# Editing a nanobody against a bacterial metallopeptidase

The starting design is a 125-residue nanobody that lays all three CDR loops against a metallopeptidase family protein, possibly a single domain, from an Acidobacteriota bacterium.

Target: MRPREFEQLVEQALAELPDRFKSLIDNVAVVVEQEPDEEELLGLLRSEPPLPSQIVIYRGPILRIARNRRDAVRQIRETVIHELGHYFGLDDEGMAY

Starting nanobody: QVQLVESGGGSVQAGGSLRLSCAASGSTDSIDVMGWFRQAPGKEREGVAALLVAVGYPYYADSVKGRFTVSLDNAKNTVYLQMNSLKPEDTALYYCAAIHIEPDAPVGLVRHYYWGQGTQVTVSA

Co-folded model of the target and the binder:
Amino acid sequence: MRPREFEQLVEQALAELPDRFKSLIDNVAVVVEQEPDEEELLGLLRSEPPLPSQIVIYRGPILRIARNRRDAVRQIRETVIHELGHYFGLDDEGMAY
Amino acid sequence: QVQLVESGGGSVQAGGSLRLSCAASGSTDSIDVMGWFRQAPGKEREGVAALLVAVGYPYYADSVKGRFTVSLDNAKNTVYLQMNSLKPEDTALYYCAAIHIEPDAPVGLVRHYYWGQGTQVTVSA
């Protein structure tokens, strides 16, 4: 899958989000990068106030676990949603805030 | 504006199962997150499991992953916690929580929490 096609699938996943989520993330940038620096991450939330937050979607790791194009779309969607949960204050340890 | 009613707590032996329920009423259209916290005696309250209401996407604490399942019945505005393979360490007062989120311009969020009164879960060895 070429990088431009991957970026289009990310844009599709964002467009399919509920309107409620779109209204909550107006100032969040979603960017595609090829490879994470250290771990095999599918996505990452970068937050450095007062700068806008970034949701990073890693093309390499996602394409390595995806079994086909349909699975790649699903992995992208799930990765975007997972990182939005972090932006909303959820983490892998629960909702301690 | 939102009221949460919990049920399903009780006592069980280690290895057993329980299912908690939390029914939301009131201004439920504004709820963005529903989930569960717990607090054992002498410990801080900790998150257990939650989900994003609009898409049903779940999050779990590492200590419960694979044993607990959070789910939502949108028609009833009810979140469930299915608790399997229970351990004495799971003994706690379990609280349902709902969160309404608002933007906090230009780059933040404000979270408004609603809490149930809690339901006791006791797991004996």

Numbering runs sequentially along each chain, without an antibody scheme. The nanobody's CDR2 covers a mostly helical patch around target F21, I81, H82 and L90, while CDR3 lies over target L24, Y87 and F88. In CDR1, D32 forms a salt bridge with target R20.

Nothing here is measured in a lab: structures are modelled, and each outcome reflects a computed assessment of the interface. Every variant is built on the baseline, the best design so far. Edited residues always belong to the nanobody.

## L52A and Y59G

What follows when L52A and Y59G shrink two CDR2 side chains?

Prediction: The variant ranks far worse and cannot be placed reliably. In the baseline, L52 touches target F21, G85 and L90, while Y59 lies against target H82 and L90 and hydrogen-bonds to the helix backbone. Removing both side chains probably hollows out the interface.

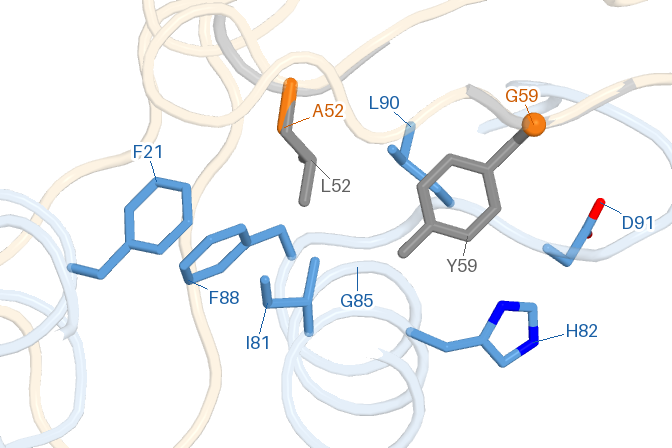
L52A and Y59G are overlaid on the baseline pose near target F21, H82 and L90, with old side chains gray, new ones orange and target residues blue. Dashes in these pictures mark polar contacts in a single prediction; the description keeps to bonds found in a majority of the models.

## I101F and R111Y

How does CDR3 take two aromatic rings, I101F and R111Y?

Prediction: It comes out behind. F101 keeps isoleucine's contacts with target R20, L24 and F88. Y111 settles against target F88 and Y97, which arginine only brushed, while V107 loses target P52. These contacts do not clearly explain the decline.

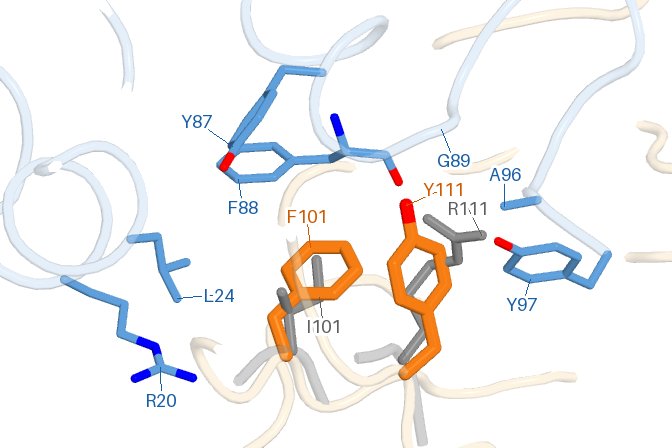
I101F and R111Y are shown with target L24, F88 and Y97.

## A54L and Y113D

What about A54L in CDR2 with Y113D in CDR3?

Prediction: This pair ranks better and becomes the baseline. L54 keeps alanine's contacts with target P18 and F21 and also reaches R20. Y113 only grazed the target, and D113 makes no lasting contact. Extra nonpolar coverage by leucine is a plausible cause, though neither edit is tried alone.

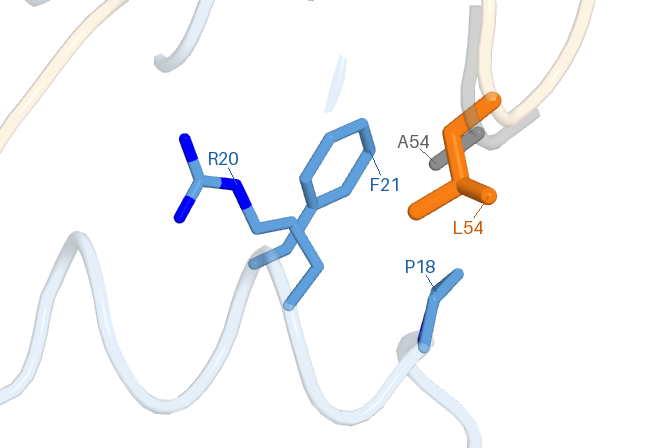
A54L is shown with target P18, R20 and F21.

## L109V and R111K

Where do two conservative CDR3 edits, L109V and R111K, leave the design?

Prediction: They leave it far behind, with no dependable pose. Baseline L109 rests on target Y87 and F88, and R111 hydrogen-bonds to the backbone of target F88 and A96. The replacements keep the general chemistry but may not support this particular arrangement.

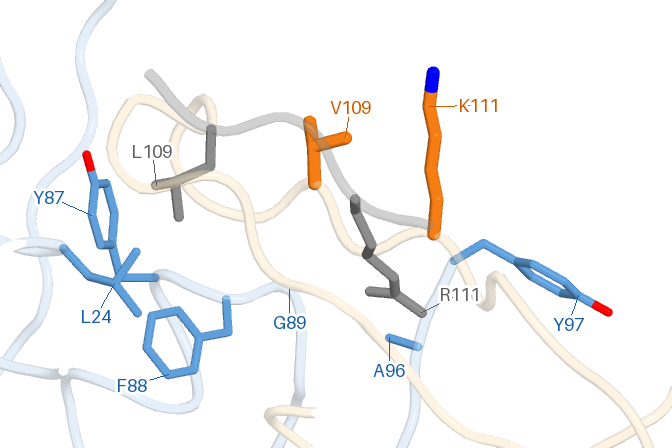
L109V and R111K are overlaid on the baseline pose near target Y87, F88 and A96.

## D32W and V55L

How do D32W in CDR1 and V55L in CDR2 fare?

Prediction: The variant ranks far worse, and its position is uncertain. Tryptophan cannot replace D32's salt bridge to target R20, and leucine may crowd the spot where V55 meets target P18, F21 and I81. Either could be responsible.

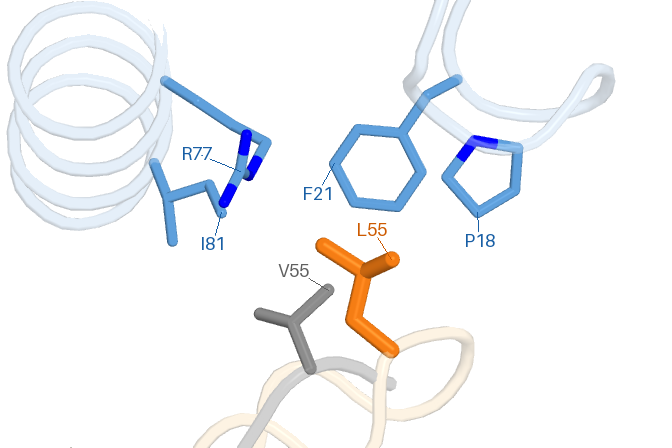
V55L is shown with target P18, F21 and I81.

## Y59N and P106G

What happens with Y59N in CDR2 and P106G in CDR3?

Prediction: The design falls far behind, and no trustworthy complex emerges. Asparagine can hydrogen-bond but lacks the ring that covers target H82, G85 and L90. P106 only skims target N27, although glycine could also loosen the loop.

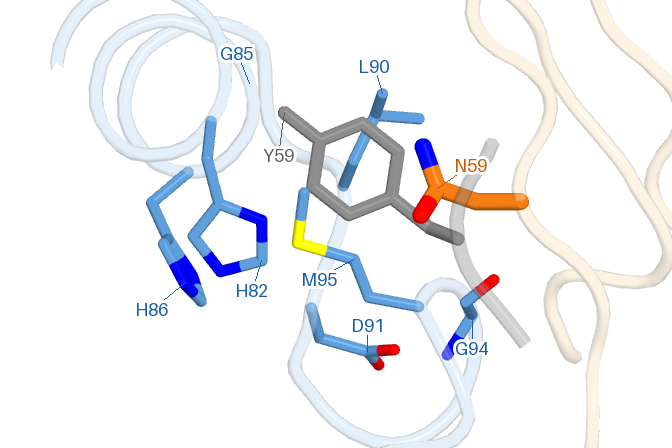
Y59N is shown with target H82, G85 and L90.

## L52V and R111L

Suppose CDR2 takes L52V and CDR3 takes R111L: what then?

Prediction: The pair ranks far worse, with the docking unresolved. Valine may be too short to span target F21 and F88 as L52 does. Leucine's side chain cannot make R111's hydrogen bonds to the target backbone.

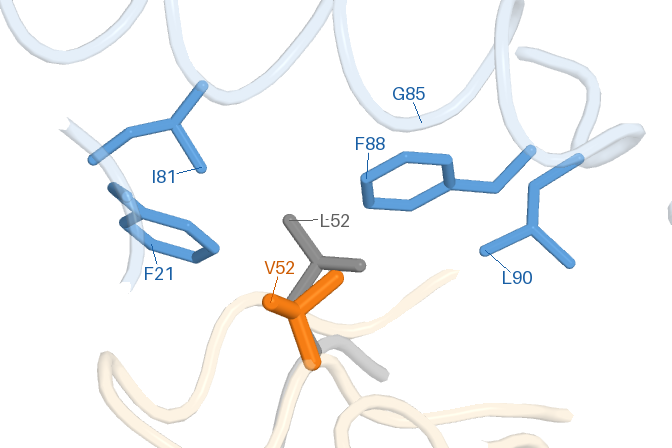
L52V is shown with target F21 and F88.

## Y57F and I101V

What does trimming a hydroxyl with Y57F and a carbon with I101V do?

Prediction: The variant comes out far behind. V101 keeps its partners, but F57 loses tyrosine's hydrogen bond and contact with target H82, touching E78, I81 and Y97 instead. Nearby Y59 also lets go of target H82. This suggests that the hold on that histidine matters, though valine may contribute.

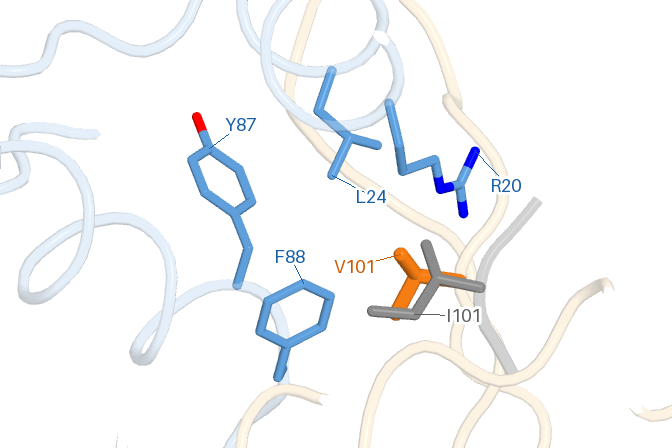
I101V is shown with target R20, L24 and F88.

## Y57K, Y59K, A97F and P106D

How does the design respond to Y57K, Y59K, A97F and P106D together?

Prediction: It ranks far worse and has no credible pose. Flexible, charged lysines replace both CDR2 rings at target H82. In CDR3, A97, which touches target M95, grows much bulkier, and P106 near target N27 turns acidic. The effects cannot be separated.

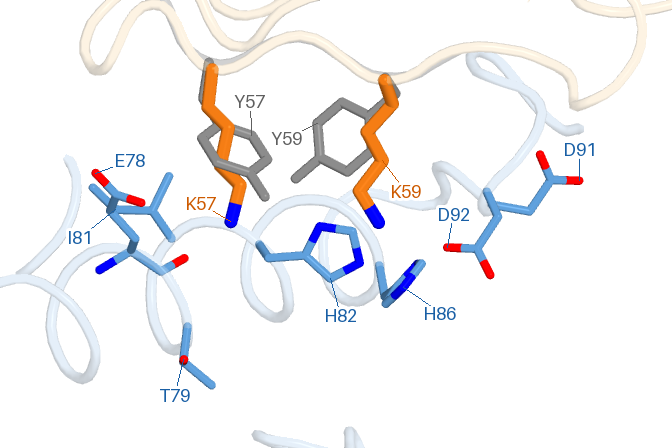
Y57K and Y59K are overlaid on the baseline pose near target E78, I81 and H82.

## V107S, L109V, R111K and D113Y

What if L109V and R111K return alongside V107S and D113Y, all in CDR3?

Prediction: The combination comes out ahead, and all four edits carry forward. The pose shifts. K111 trades arginine's hydrogen bond to target A96 for one to G89, keeps the bond to F88 and gains a salt bridge with target E93. The restored Y113 also hydrogen-bonds to E93.

V109 retains target Y87 and F88, S107 lightly touches the target loop around P52, and G108 gains a backbone hydrogen bond to target Y87. Since L109V and R111K rank far worse by themselves, their value appears to depend on one or both accompanying edits.

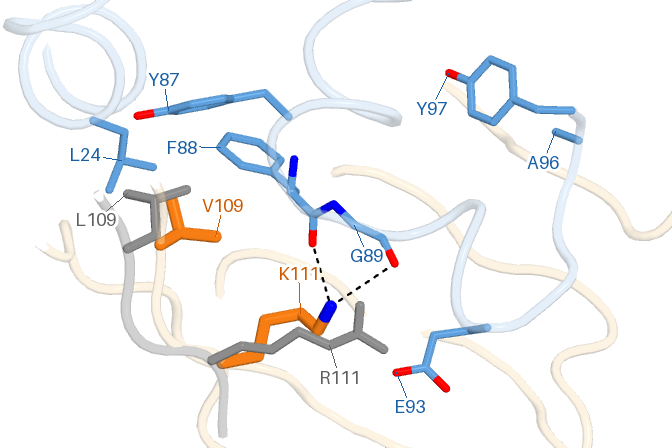
L109V and R111K are shown with target Y87, F88 and E93.

## Y59F and P103K

Where do Y59F in CDR2 and P103K in CDR3 place the design?

Prediction: It ranks better, giving a new baseline. F59 gives up tyrosine's hydrogen bonds to the target backbone but fits against target H82, G85, L90 and M95, so the hydroxyl seems dispensable. K103 keeps proline's contact with target L24 and adds a salt bridge to D26. Framework Y60 also gains a backbone bond with target Y97. Either edit could drive the gain.

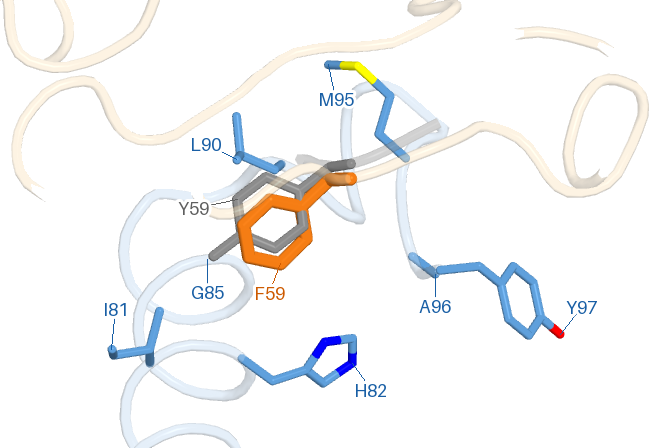
Y59F is shown with target H82, L90 and M95.

## D32W and L52F

What comes of pairing D32W in CDR1 with L52F in CDR2?

Prediction: The variant lands far behind. F52 adds target I81, L84 and G85 to leucine's partners, and W32 spreads over target R20, F21 and L24. However, the salt bridges to target R20 and D26 disappear, and I101 loses target R20 and L24. The added bulk seems to displace CDR3.

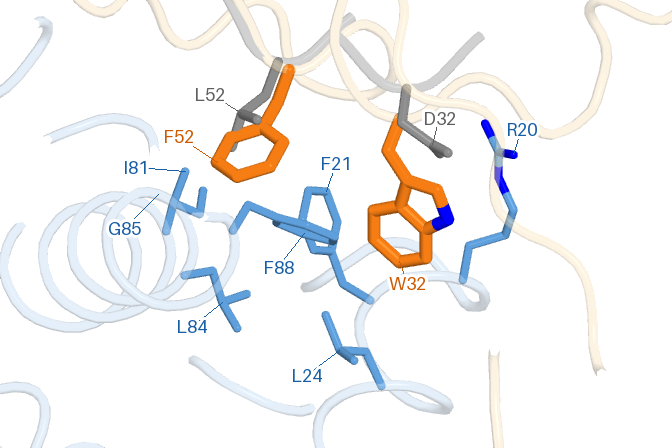
D32W and L52F are shown with target R20, F21, L24 and F88.

## I101V and Y113S

How does CDR3 fare with I101V and Y113S?

Prediction: This version ranks far worse. V101 no longer reaches target L24, and S113 loses tyrosine's hydrogen bond to target E93. Framework Y60, D62 and K65 also lose contacts with target A96 and Y97, suggesting a looser hold on the target's tail.

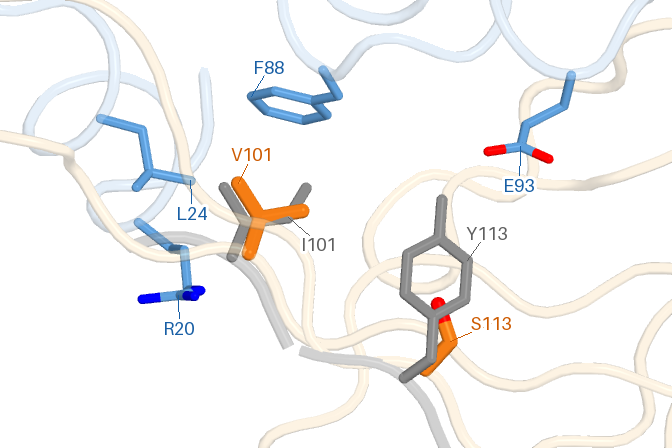
I101V and Y113S are shown with target L24, F88 and E93.

## V55A and P58R

What is the effect of V55A and P58R within CDR2?

Prediction: The design drops far behind. A55 keeps target F21 and I81 but loses P18. P58 only brushed target Y97, and R58 finds no stable partner. The contact changes are small for such a drop, so proline may help shape the loop.

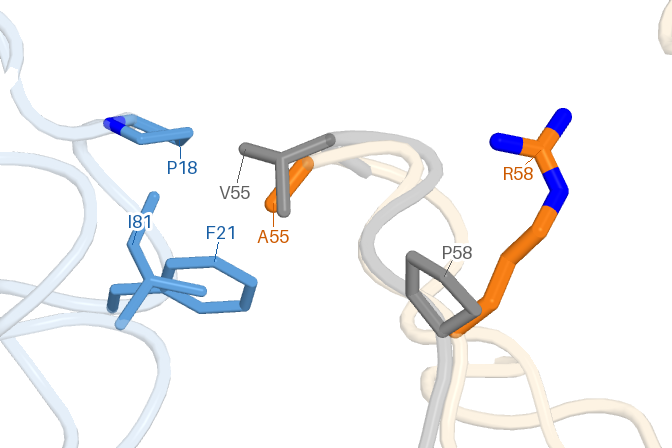
V55A and P58R are shown with target P18, F21 and I81.

## D32S and I101A

What happens when CDR1 takes D32S and CDR3 takes I101A?

Prediction: The variant ranks far worse. Both new residues touch only target F88. The salt bridge and backbone hydrogen bond to target R20 are gone, along with the contact from 101 to target L24. L52 and L54 also lose target F21 and P18, respectively, so this whole side probably loosens.

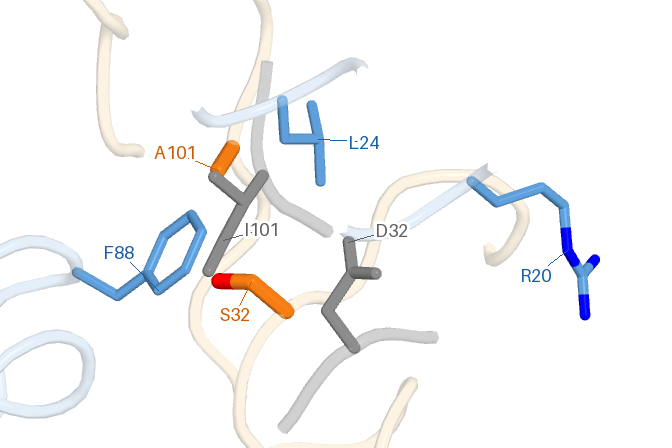
D32S and I101A are shown with target R20, L24 and F88.

## Y57N, F59Y, V109M and Y113R

How do Y57N and F59Y in CDR2 combine with V109M and Y113R in CDR3?

Prediction: They come out far behind. M109 adds target L24, and R113 turns a hydrogen bond with target E93 into a salt bridge. But N57 keeps only target I81, and Y59, despite hydrogen-bonding to that residue's backbone, no longer touches target H82. Losing H82 from both positions, plus contacts with target Y87 and Y97 elsewhere, may outweigh the gains.

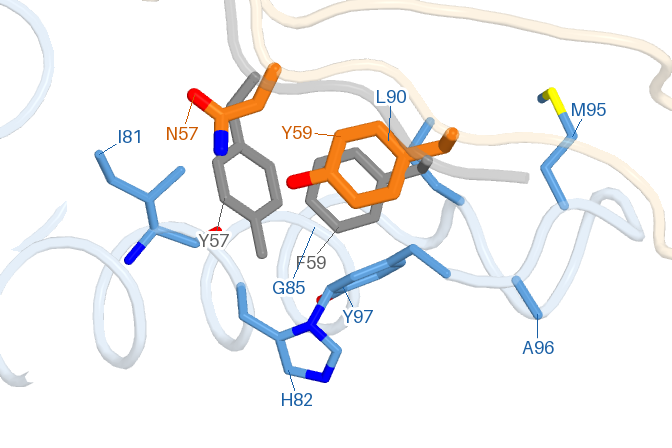
Y57N and F59Y are shown with target I81, H82 and L90.

## The resulting design

The best design is the baseline reached with Y59F and P103K. It ranks far better than the start, with a confidently predicted interface, and carries A54L, Y59F, P103K, V107S, L109V and R111K.

Final nanobody: QVQLVESGGGSVQAGGSLRLSCAASGSTDSIDVMGWFRQAPGKEREGVAALLVLVGYPFYADSVKGRFTVSLDNAKNTVYLQMNSLKPEDTALYYCAAIHIEKDAPSGVVKHYYWGQGTQVTVSA

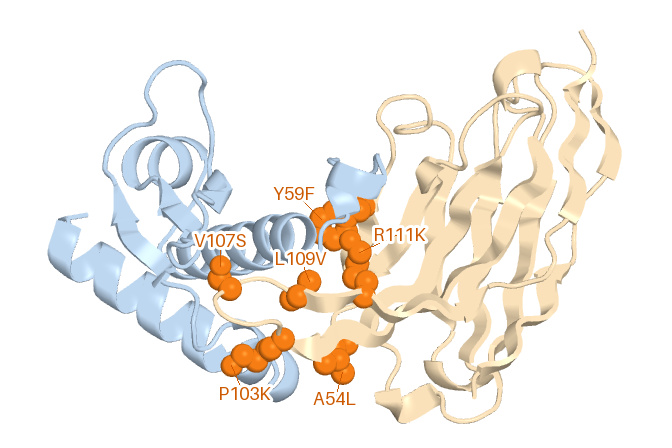
The final complex shows the target in pale blue, the nanobody in pale orange and side chains changed from the start as orange spheres.

## What this target wants

Because edits come in groups, these preferences are inferences. The predictions favor medium-sized nonpolar side chains over target P18, F21, L24 and F88, supplied by nanobody L52, L54, V55, I101 and V109. Around target H82, they favor a hydrogen-bonding tyrosine at nanobody position 57 and an aromatic ring at 59.

At the edges, they favor complementary charges: nanobody D32 for target R20, K103 for target D26, and K111, supported by Y113, for target E93. The nanobody framework adds backbone hydrogen bonds to the target's tail.

The predictions argue against resizing nanobody L52, V55 or I101, removing the ring at 57 or 59, or giving up D32's charge. Extra contacts at one position appear to be a poor trade when the hold on target R20 or H82 is lost.